# Nanobody design against a DUF2703 domain-containing protein

The target was a DUF2703 domain-containing protein from a Chloroflexota bacterium.

Target sequence: MRIQLLWYPDCPSHPQAREMLARTLKELGMDATVEEICVQDWDQAREHLFPGSPTFRIDGVDIDEDGAAAMGVALTCRTYDRPGSGFGPLPAKGQLAEAIRRAANL

Starting nanobody, numbered sequentially rather than by an antibody scheme: EVQLVESGGGLVQPGGSLRLSCAASGSIDDVIQKAWYRQAPGKGRELVAGILIRTRIFYADSVKGRFTISRDNAKNTLYLQMNSLRPEDTAVYYCAFLILDSENGDLSYYWGQGTLVTVSS

This is the structural model for those sequences.
Amino acid sequence: MRIQLLWYPDCPSHPQAREMLARTLKELGMDATVEEICVQDWDQAREHLFPGSPTFRIDGVDIDEDGAAAMGVALTCRTYDRPGSGFGPLPAKGQLAEAIRRAANL
Amino acid sequence: EVQLVESGGGLVQPGGSLRLSCAASGSIDDVIQKAWYRQAPGKGRELVAGILIRTRIFYADSVKGRFTISRDNAKNTLYLQMNSLRPEDTAVYYCAFLILDSENGDLSYYWGQGTLVTVSS
């Protein structure tokens, strides 16, 4: 399983996103190849089809595909639709865990 | 605590213009991003335009050249000038501030209640 964490320096959520991913993998007992990608300009944002910071991709698939589509390519901060909790700057803990389980067929 | 109140929505014909306002009150010292989102029935909440605190402006491709985001810091007000309106611009428009709480480091979005824009062909 390959996980990409994409981030933009002007959005200060990256340390929390990294920590959330590490905790979720540990709680699930999962090992994954984690690649962190710093998106610094519009050329890089277009290259990665970056829908805002932070972005989590599992085997190339965004954990919130509908939210990514709603953002489009955006060199800015991301919003996540968190069921029952409203829109936030990070996914819900369960949201990330479910995406990882789905990719691992658990 | 931050409160955002949108105004300026309404019914307009295609090709018309509207100016949305978002009045902010409360503790707004550490605003990372000020943005407009919109949500049409049955669709996700779409980023329309935004300003990062370091003066970077974003526009969605669908509104570039027609919409202009601006702000008045003296009035704590965010604006969206919408020109050449189209039926597909019909949505509830939301103002959002992304704020860093300096006491605990938490990052949170604050949202207004929304203002309805209807572009009737």

All structures and outcomes here reflect a computer's prediction of the interface, not laboratory measurements.

## CDR2, CDR3 and the target's loops

The first design applied L52I+R54K+L107E to the starting nanobody, the initial template. In CDR2, L52 lay against target Y8 and T76, and R54 had no stable partner; in CDR3, L107 covered target P12, S13 and P89. The combination was predicted to be strongly deleterious. I52 lost target Y8, while E107 kept the leucine's contacts and hydrogen-bonded to target S13. Those bonds may not have repaid the cost of placing a charge between prolines.

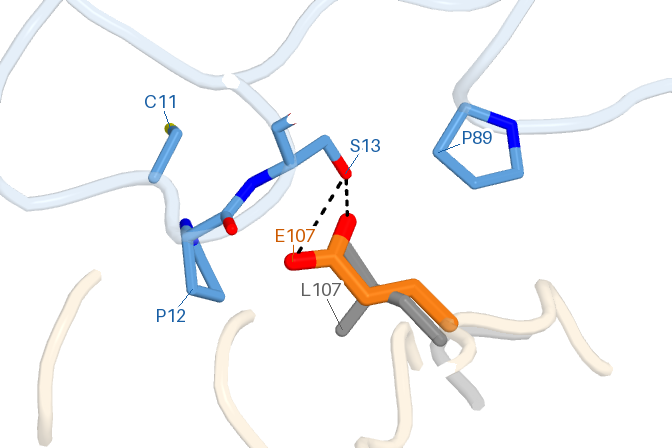
L107E, with the old side chain in gray, the new one in orange, and target C11, P12, S13 and P89 in blue. Here and below, any dashes link polar atoms that lie close in one sampled model; only those that persist from model to model count as bonds in the text.

F58L+L107A+Y109F changed L107 together with CDR2's F58, which grazed target W42, and CDR3's Y109, which hydrogen-bonded to the target R78 backbone and rested on target R78, T79, G88 and P89. It was predicted to be very harmful. No reliable binding pose emerged, possibly in part because phenylalanine lacks tyrosine's hydrogen-bonding hydroxyl.

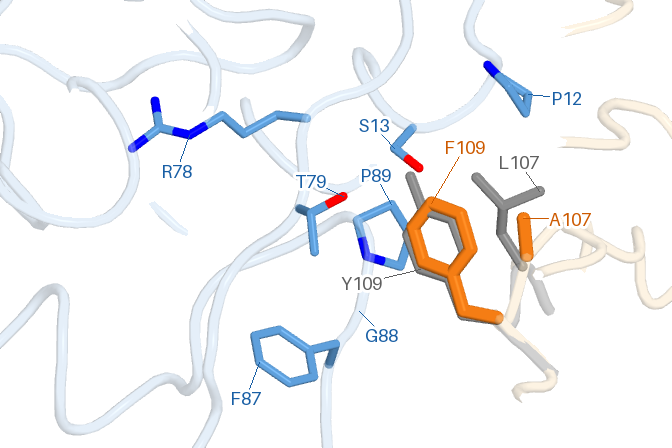
Y109F and L107A near target P12, S13, R78, T79 and P89.

R56F+Y109L replaced the same tyrosine and CDR2's R56, a hydrogen-bond partner of target Y8. This pair was predicted to be highly deleterious. The nanobody could not be placed with confidence, perhaps because neither new side chain could supply the old hydrogen bonds.

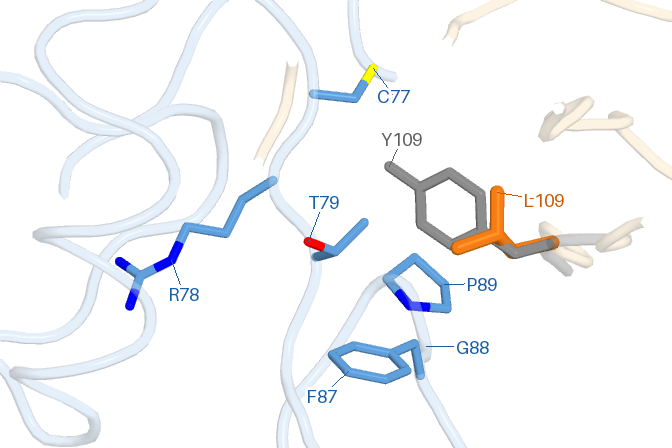
Y109L laid onto the template's pose, beside target R78, T79, G88 and P89.

L52T+F58D put polar groups where CDR2 had leaned on target Y8 and T76 and brushed W42. The change was predicted to be harmful. T52 hydrogen-bonded to target D10, and D58 met target W42 and A74, but binder Q33 lost its bond to the target C77 backbone. Polar side chains probably replaced the hydrophobic packing poorly.

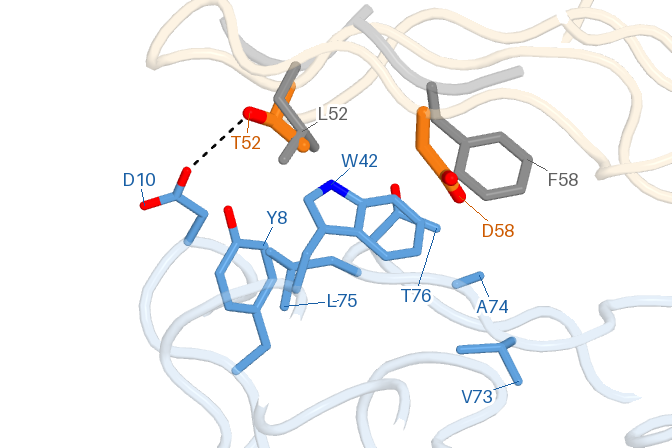
L52T and F58D among target Y8, D10, W42, A74 and T76.

## CDR1 and the neighboring binder loops

In CDR1, Q33 hydrogen-bonded to target T76 and the C77 backbone. Q33L+F58Y+L98F altered it along with F58, near target W42, and CDR3's L98, which sat on target C77 and P89. The set was predicted to be severely deleterious, and it gave no dependable pose. Loss of the glutamine's amide or crowding at position 98 could have been responsible.

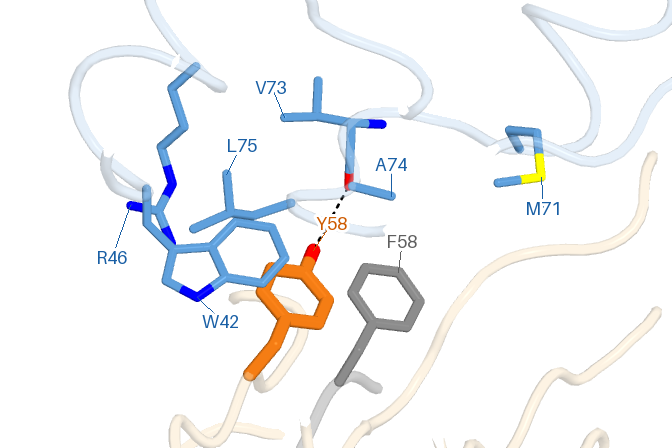
F58Y near target W42, M71, A74 and L75.

Q33W+L107I exchanged that glutamine for a bulky ring and reshaped the leucine over target P12, S13 and P89. It was predicted to be very harmful. The binding geometry became uncertain; tryptophan, like leucine, was presumably unable to reproduce the bonds of binder Q33.

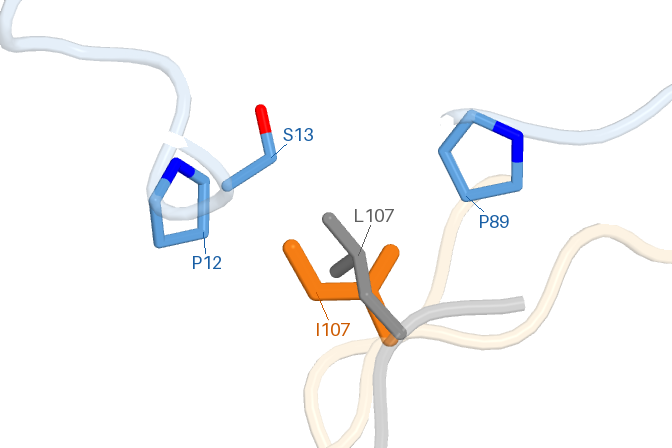
L107I laid onto the template's pose, with target P12, S13 and P89.

R54D+R56Y+G105S+Y109K involved the unengaged R54, R56 at target Y8, CDR3's G105 at the edge of target Q16, and Y109 at target R78 and T79. Together the mutations were predicted to be strongly deleterious. No trustworthy pose was available to explain why, though a flexible, charged lysine seemed a poor substitute for a packed ring.

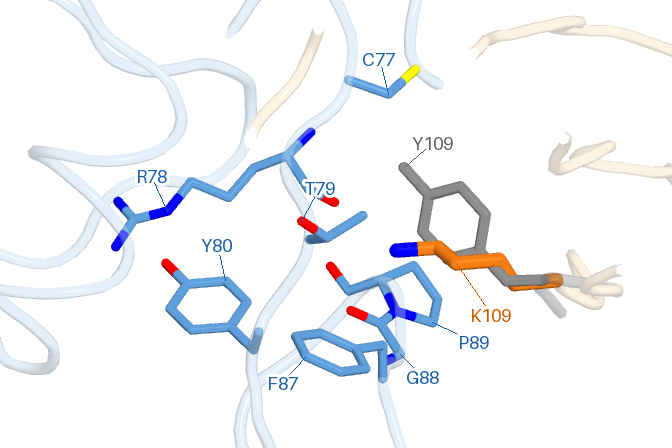
Y109K laid onto the template's pose, near target R78, T79, G88 and P89.

K34M+N104T+D106E changed one CDR1 residue and two CDR3 residues, none in lasting contact with the target. This design was predicted to be beneficial and became the template. The new side chains made no lasting contact either, so the contacts did not explain the gain.

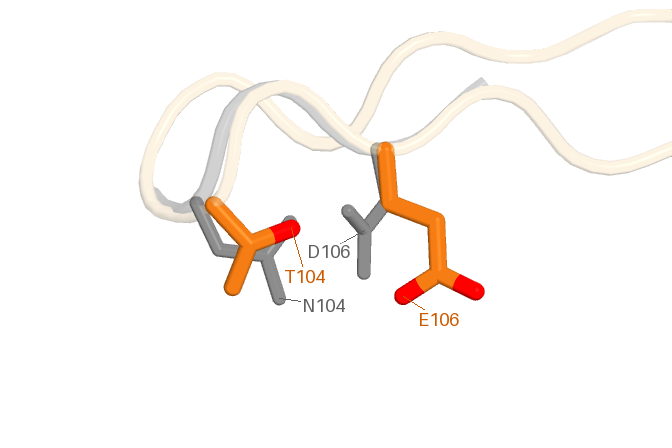
D106E and N104T, with no target residue close enough to be drawn.

## Around target P12 and P89

In this template, the G105 backbone hydrogen-bonded to target Q16, and L107 still covered target P12, S13 and P89. Changing both, as G105L+L107Y, was predicted to be very harmful. L105 left target Q16, and Y107 kept the prolines but lost target S13. The added bulk may have distorted CDR3.

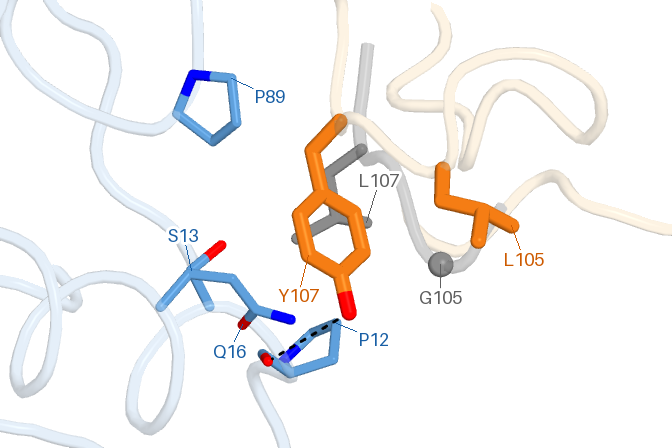
L107Y and G105L near target P12, S13, Q16 and P89.

L52F+F58Y+Y109N altered L52, now against target Y8, D10 and T76; F58, now on target T76; and Y109, still bonded to the target R78 backbone. The result was predicted to be highly deleterious, with no convincing pose. Asparagine was probably too small to fill the tyrosine's place, although its effect was not isolated.

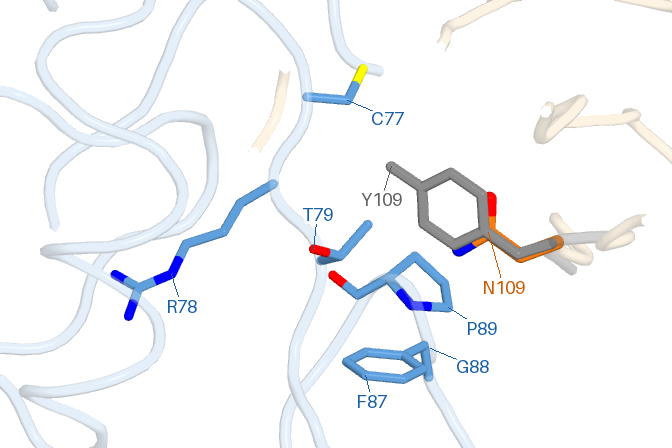
Y109N laid onto the template's pose, beside target R78, T79, G88 and P89.

I32T+L52I+L98I changed CDR1's contact with target P12, the leucine beside target Y8, D10 and T76, and the leucine on target C77 and P89. It was predicted to be severely harmful. The complex could not be modelled reliably, which suggested that shape mattered here: isoleucine is as large as leucine but branches closer to the backbone.

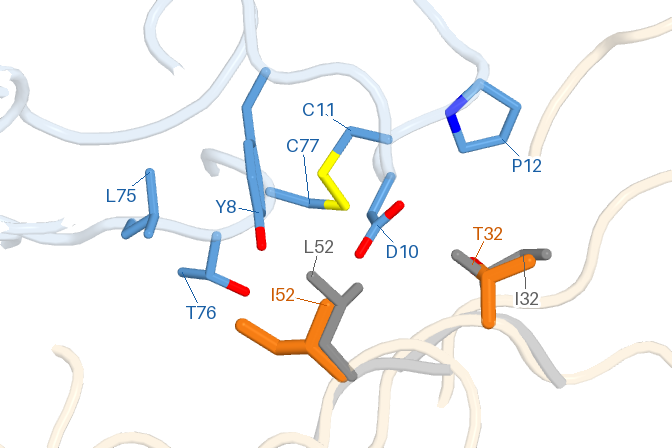
L52I and I32T laid onto the template's pose, near target Y8, D10, P12 and T76.

L98V+L107I replaced the CDR3 leucines that shared target P89 and also touched target C77 and P12, respectively. The pair was predicted to be strongly deleterious. I107 added target C11 and binder R54 gained a salt bridge to target D10, but V98 scarcely reached target C77. Binder I32 also lost target P12, and binder Q33 its bond to target T76, suggesting an unfavorable shift in the fit.

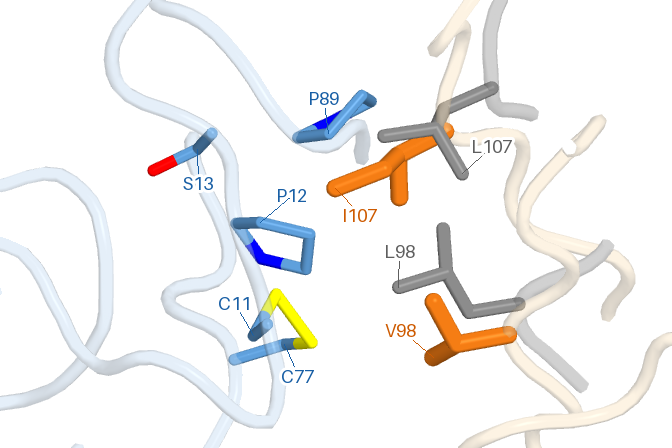
L107I and L98V among target C11, P12, S13, C77 and P89.

## The target's Y8 and R78 patches

R56H+L107A shortened R56, which hydrogen-bonded to target Y8 and formed a salt bridge with target D10, and trimmed L107 over target P12, S13 and P89. Predicted to be helpful, the pair was carried into the template. H56 nestled against target Y8 and L75 and bonded to the L75 backbone, while A107 kept only target P12. Binder T55 gained a hydrogen bond to target D10, as did binder Y109 and W111 to the backbones of target C77 and F87, respectively. The smaller residues may have let the nanobody settle closer.

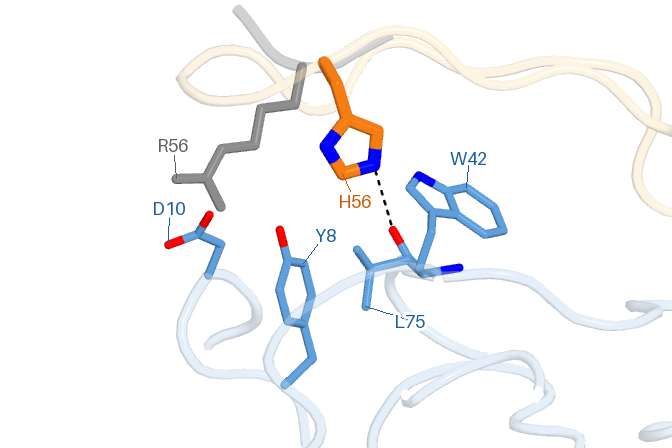
R56H near target Y8, D10, W42 and L75.

F58L+L98P+A107V+Y109L changed F58 on target W42 and T76, L98 on target C77 and P89, A107 on target P12, and Y109 at the target C77 and R78 backbones. This design was predicted to be very harmful. It had no well-defined pose, plausibly because aromatic contacts were removed while proline constrained the CDR3 backbone.

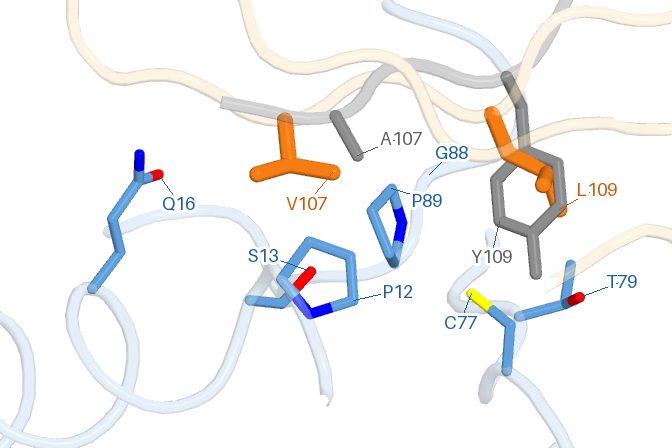
Y109L and A107V near target P12, S13, C77, T79 and P89.

In L52I+L98M+E106Y+Y109Q, changes at the same L98 and Y109 joined changes to L52, now on target Y8 alone, and E106, now against target Q16. The set was predicted to be highly deleterious. M98 and Y106 kept their predecessors' partners, and I52 moved to target T76. Q109 held only target T79, and binder W111 lost its bond to target F87. Losing the tyrosine's network was the likeliest cost.

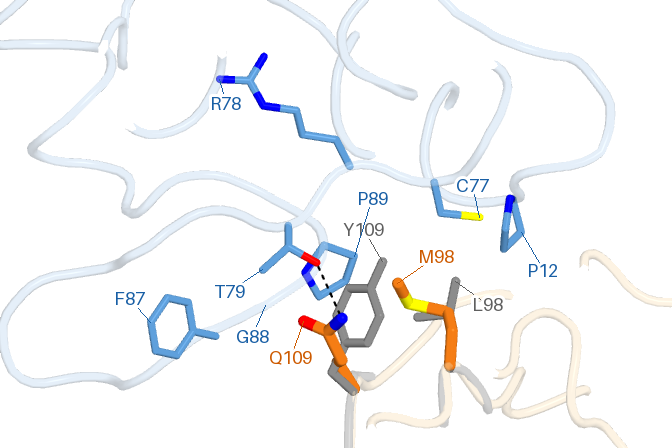
Y109Q and L98M among target C77, R78, T79, F87 and P89.

R54S+H56V replaced R54, which had no regular partner, and the histidine on target Y8 and L75. It was predicted to be harmful. S54 hydrogen-bonded to target D10, but V56 only skimmed the surface, and the recently gained bonds of binder T55, Y109 and W111 disappeared. The histidine therefore seemed to help seat the wider interface.

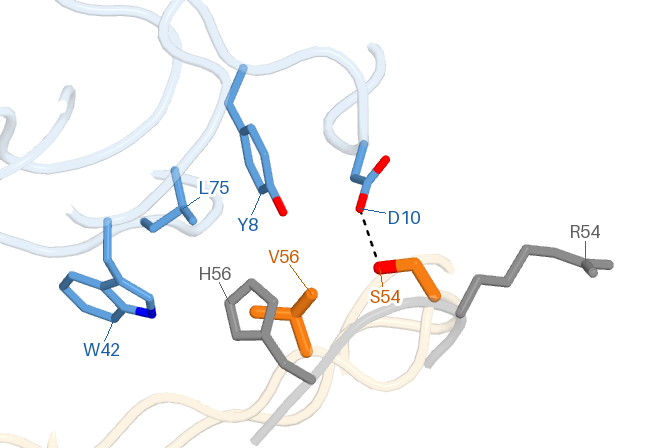
H56V and R54S beside target Y8, D10, W42 and L75.

L52F+L100N+G105Q+Y109F altered L52 on target Y8, CDR3's L100 on target P12, G105 at target Q16, and Y109 at target C77 and R78. The combination was predicted to be deleterious. F52 spread across target Y8, D10, C11, T76 and C77, and Q105 kept the backbone bond to target Q16. However, N100 left target P12, and F109 lacked the tyrosine's hydrogen bonds. These losses apparently outweighed the broader packing.

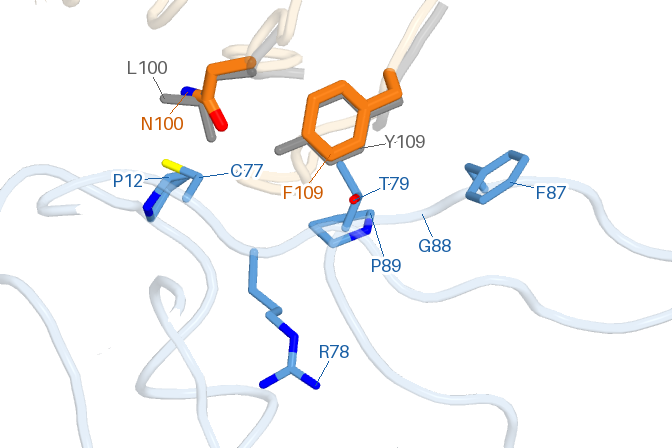
Y109F and L100N near target P12, C77, R78, T79 and P89.

I32V+L52M+R54S+L100Y changed I32 and L100, both on target P12, along with L52 on target Y8 and the unengaged R54. This design was predicted to be beneficial and became the template. V32 and Y100 retained target P12, S54 lightly touched target D10, and binder T55 added a hydrogen bond to target Y8. M52 reached target Y8, D10, C11, T76 and C77. Its flexible, unbranched chain may have suited that surface, though no single mutation could be credited.

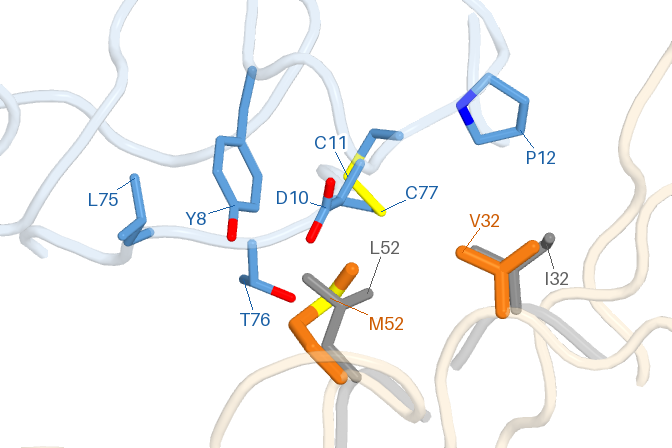
L52M and I32V among target Y8, D10, C11, P12, T76 and C77.

## The whole interface

The best design carried I32V+K34M+L52M+R54S+R56H+L100Y+N104T+D106E+L107A. It was predicted to be far better than the starting nanobody, with a confidently modelled interface.

Final sequence: EVQLVESGGGLVQPGGSLRLSCAASGSIDDVVQMAWYRQAPGKGRELVAGIMISTHIFYADSVKGRFTISRDNAKNTLYLQMNSLRPEDTAVYYCAFLIYDSETGEASYYWGQGTLVTVSS

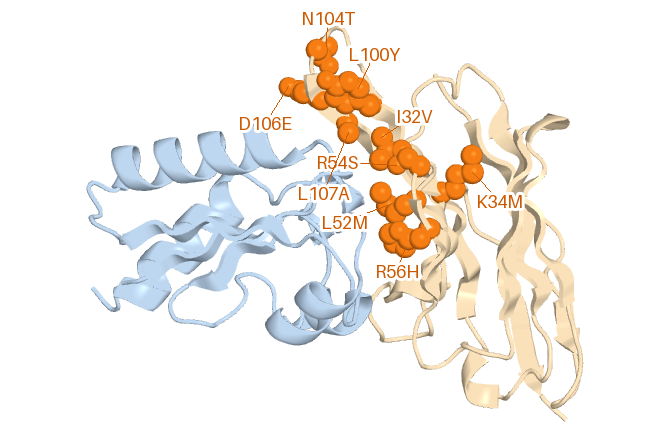
The final complex, with the target in pale blue, the binder in pale orange, and side chains that differ from the start as orange spheres.

The predictions favored tyrosine at binder position 109, where it could both lie on target R78, T79, G88 and P89 and hydrogen-bond to the target backbone. They also favored glutamine at 33, bonding to target T76 and C77, and leucine at 98, against target C77 and P89. Every design that replaced one of these, or binder F58 on target W42 and T76, fared worse, although always with other mutations present. Binder framework residues Y37, R45, E46, L47 and W111 covered target A70, M71, T79 and F87 but were never varied.

Near target Y8, the favored combination had a long, flexible nonpolar side chain at binder position 52, a hydrogen-bonding threonine at 55, and a histidine at 56 that reached the target L75 backbone. Around target P12, it offered nonpolar surface from binder V32, Y100 and a small A107. The predictions disfavored designs with β-branched residues at 52, 98 or 107, with a charge or large ring at 107, or with new polar contacts gained at the expense of existing packing. Context mattered as well: L107A and R54S each appeared in both a harmful and a helpful combination.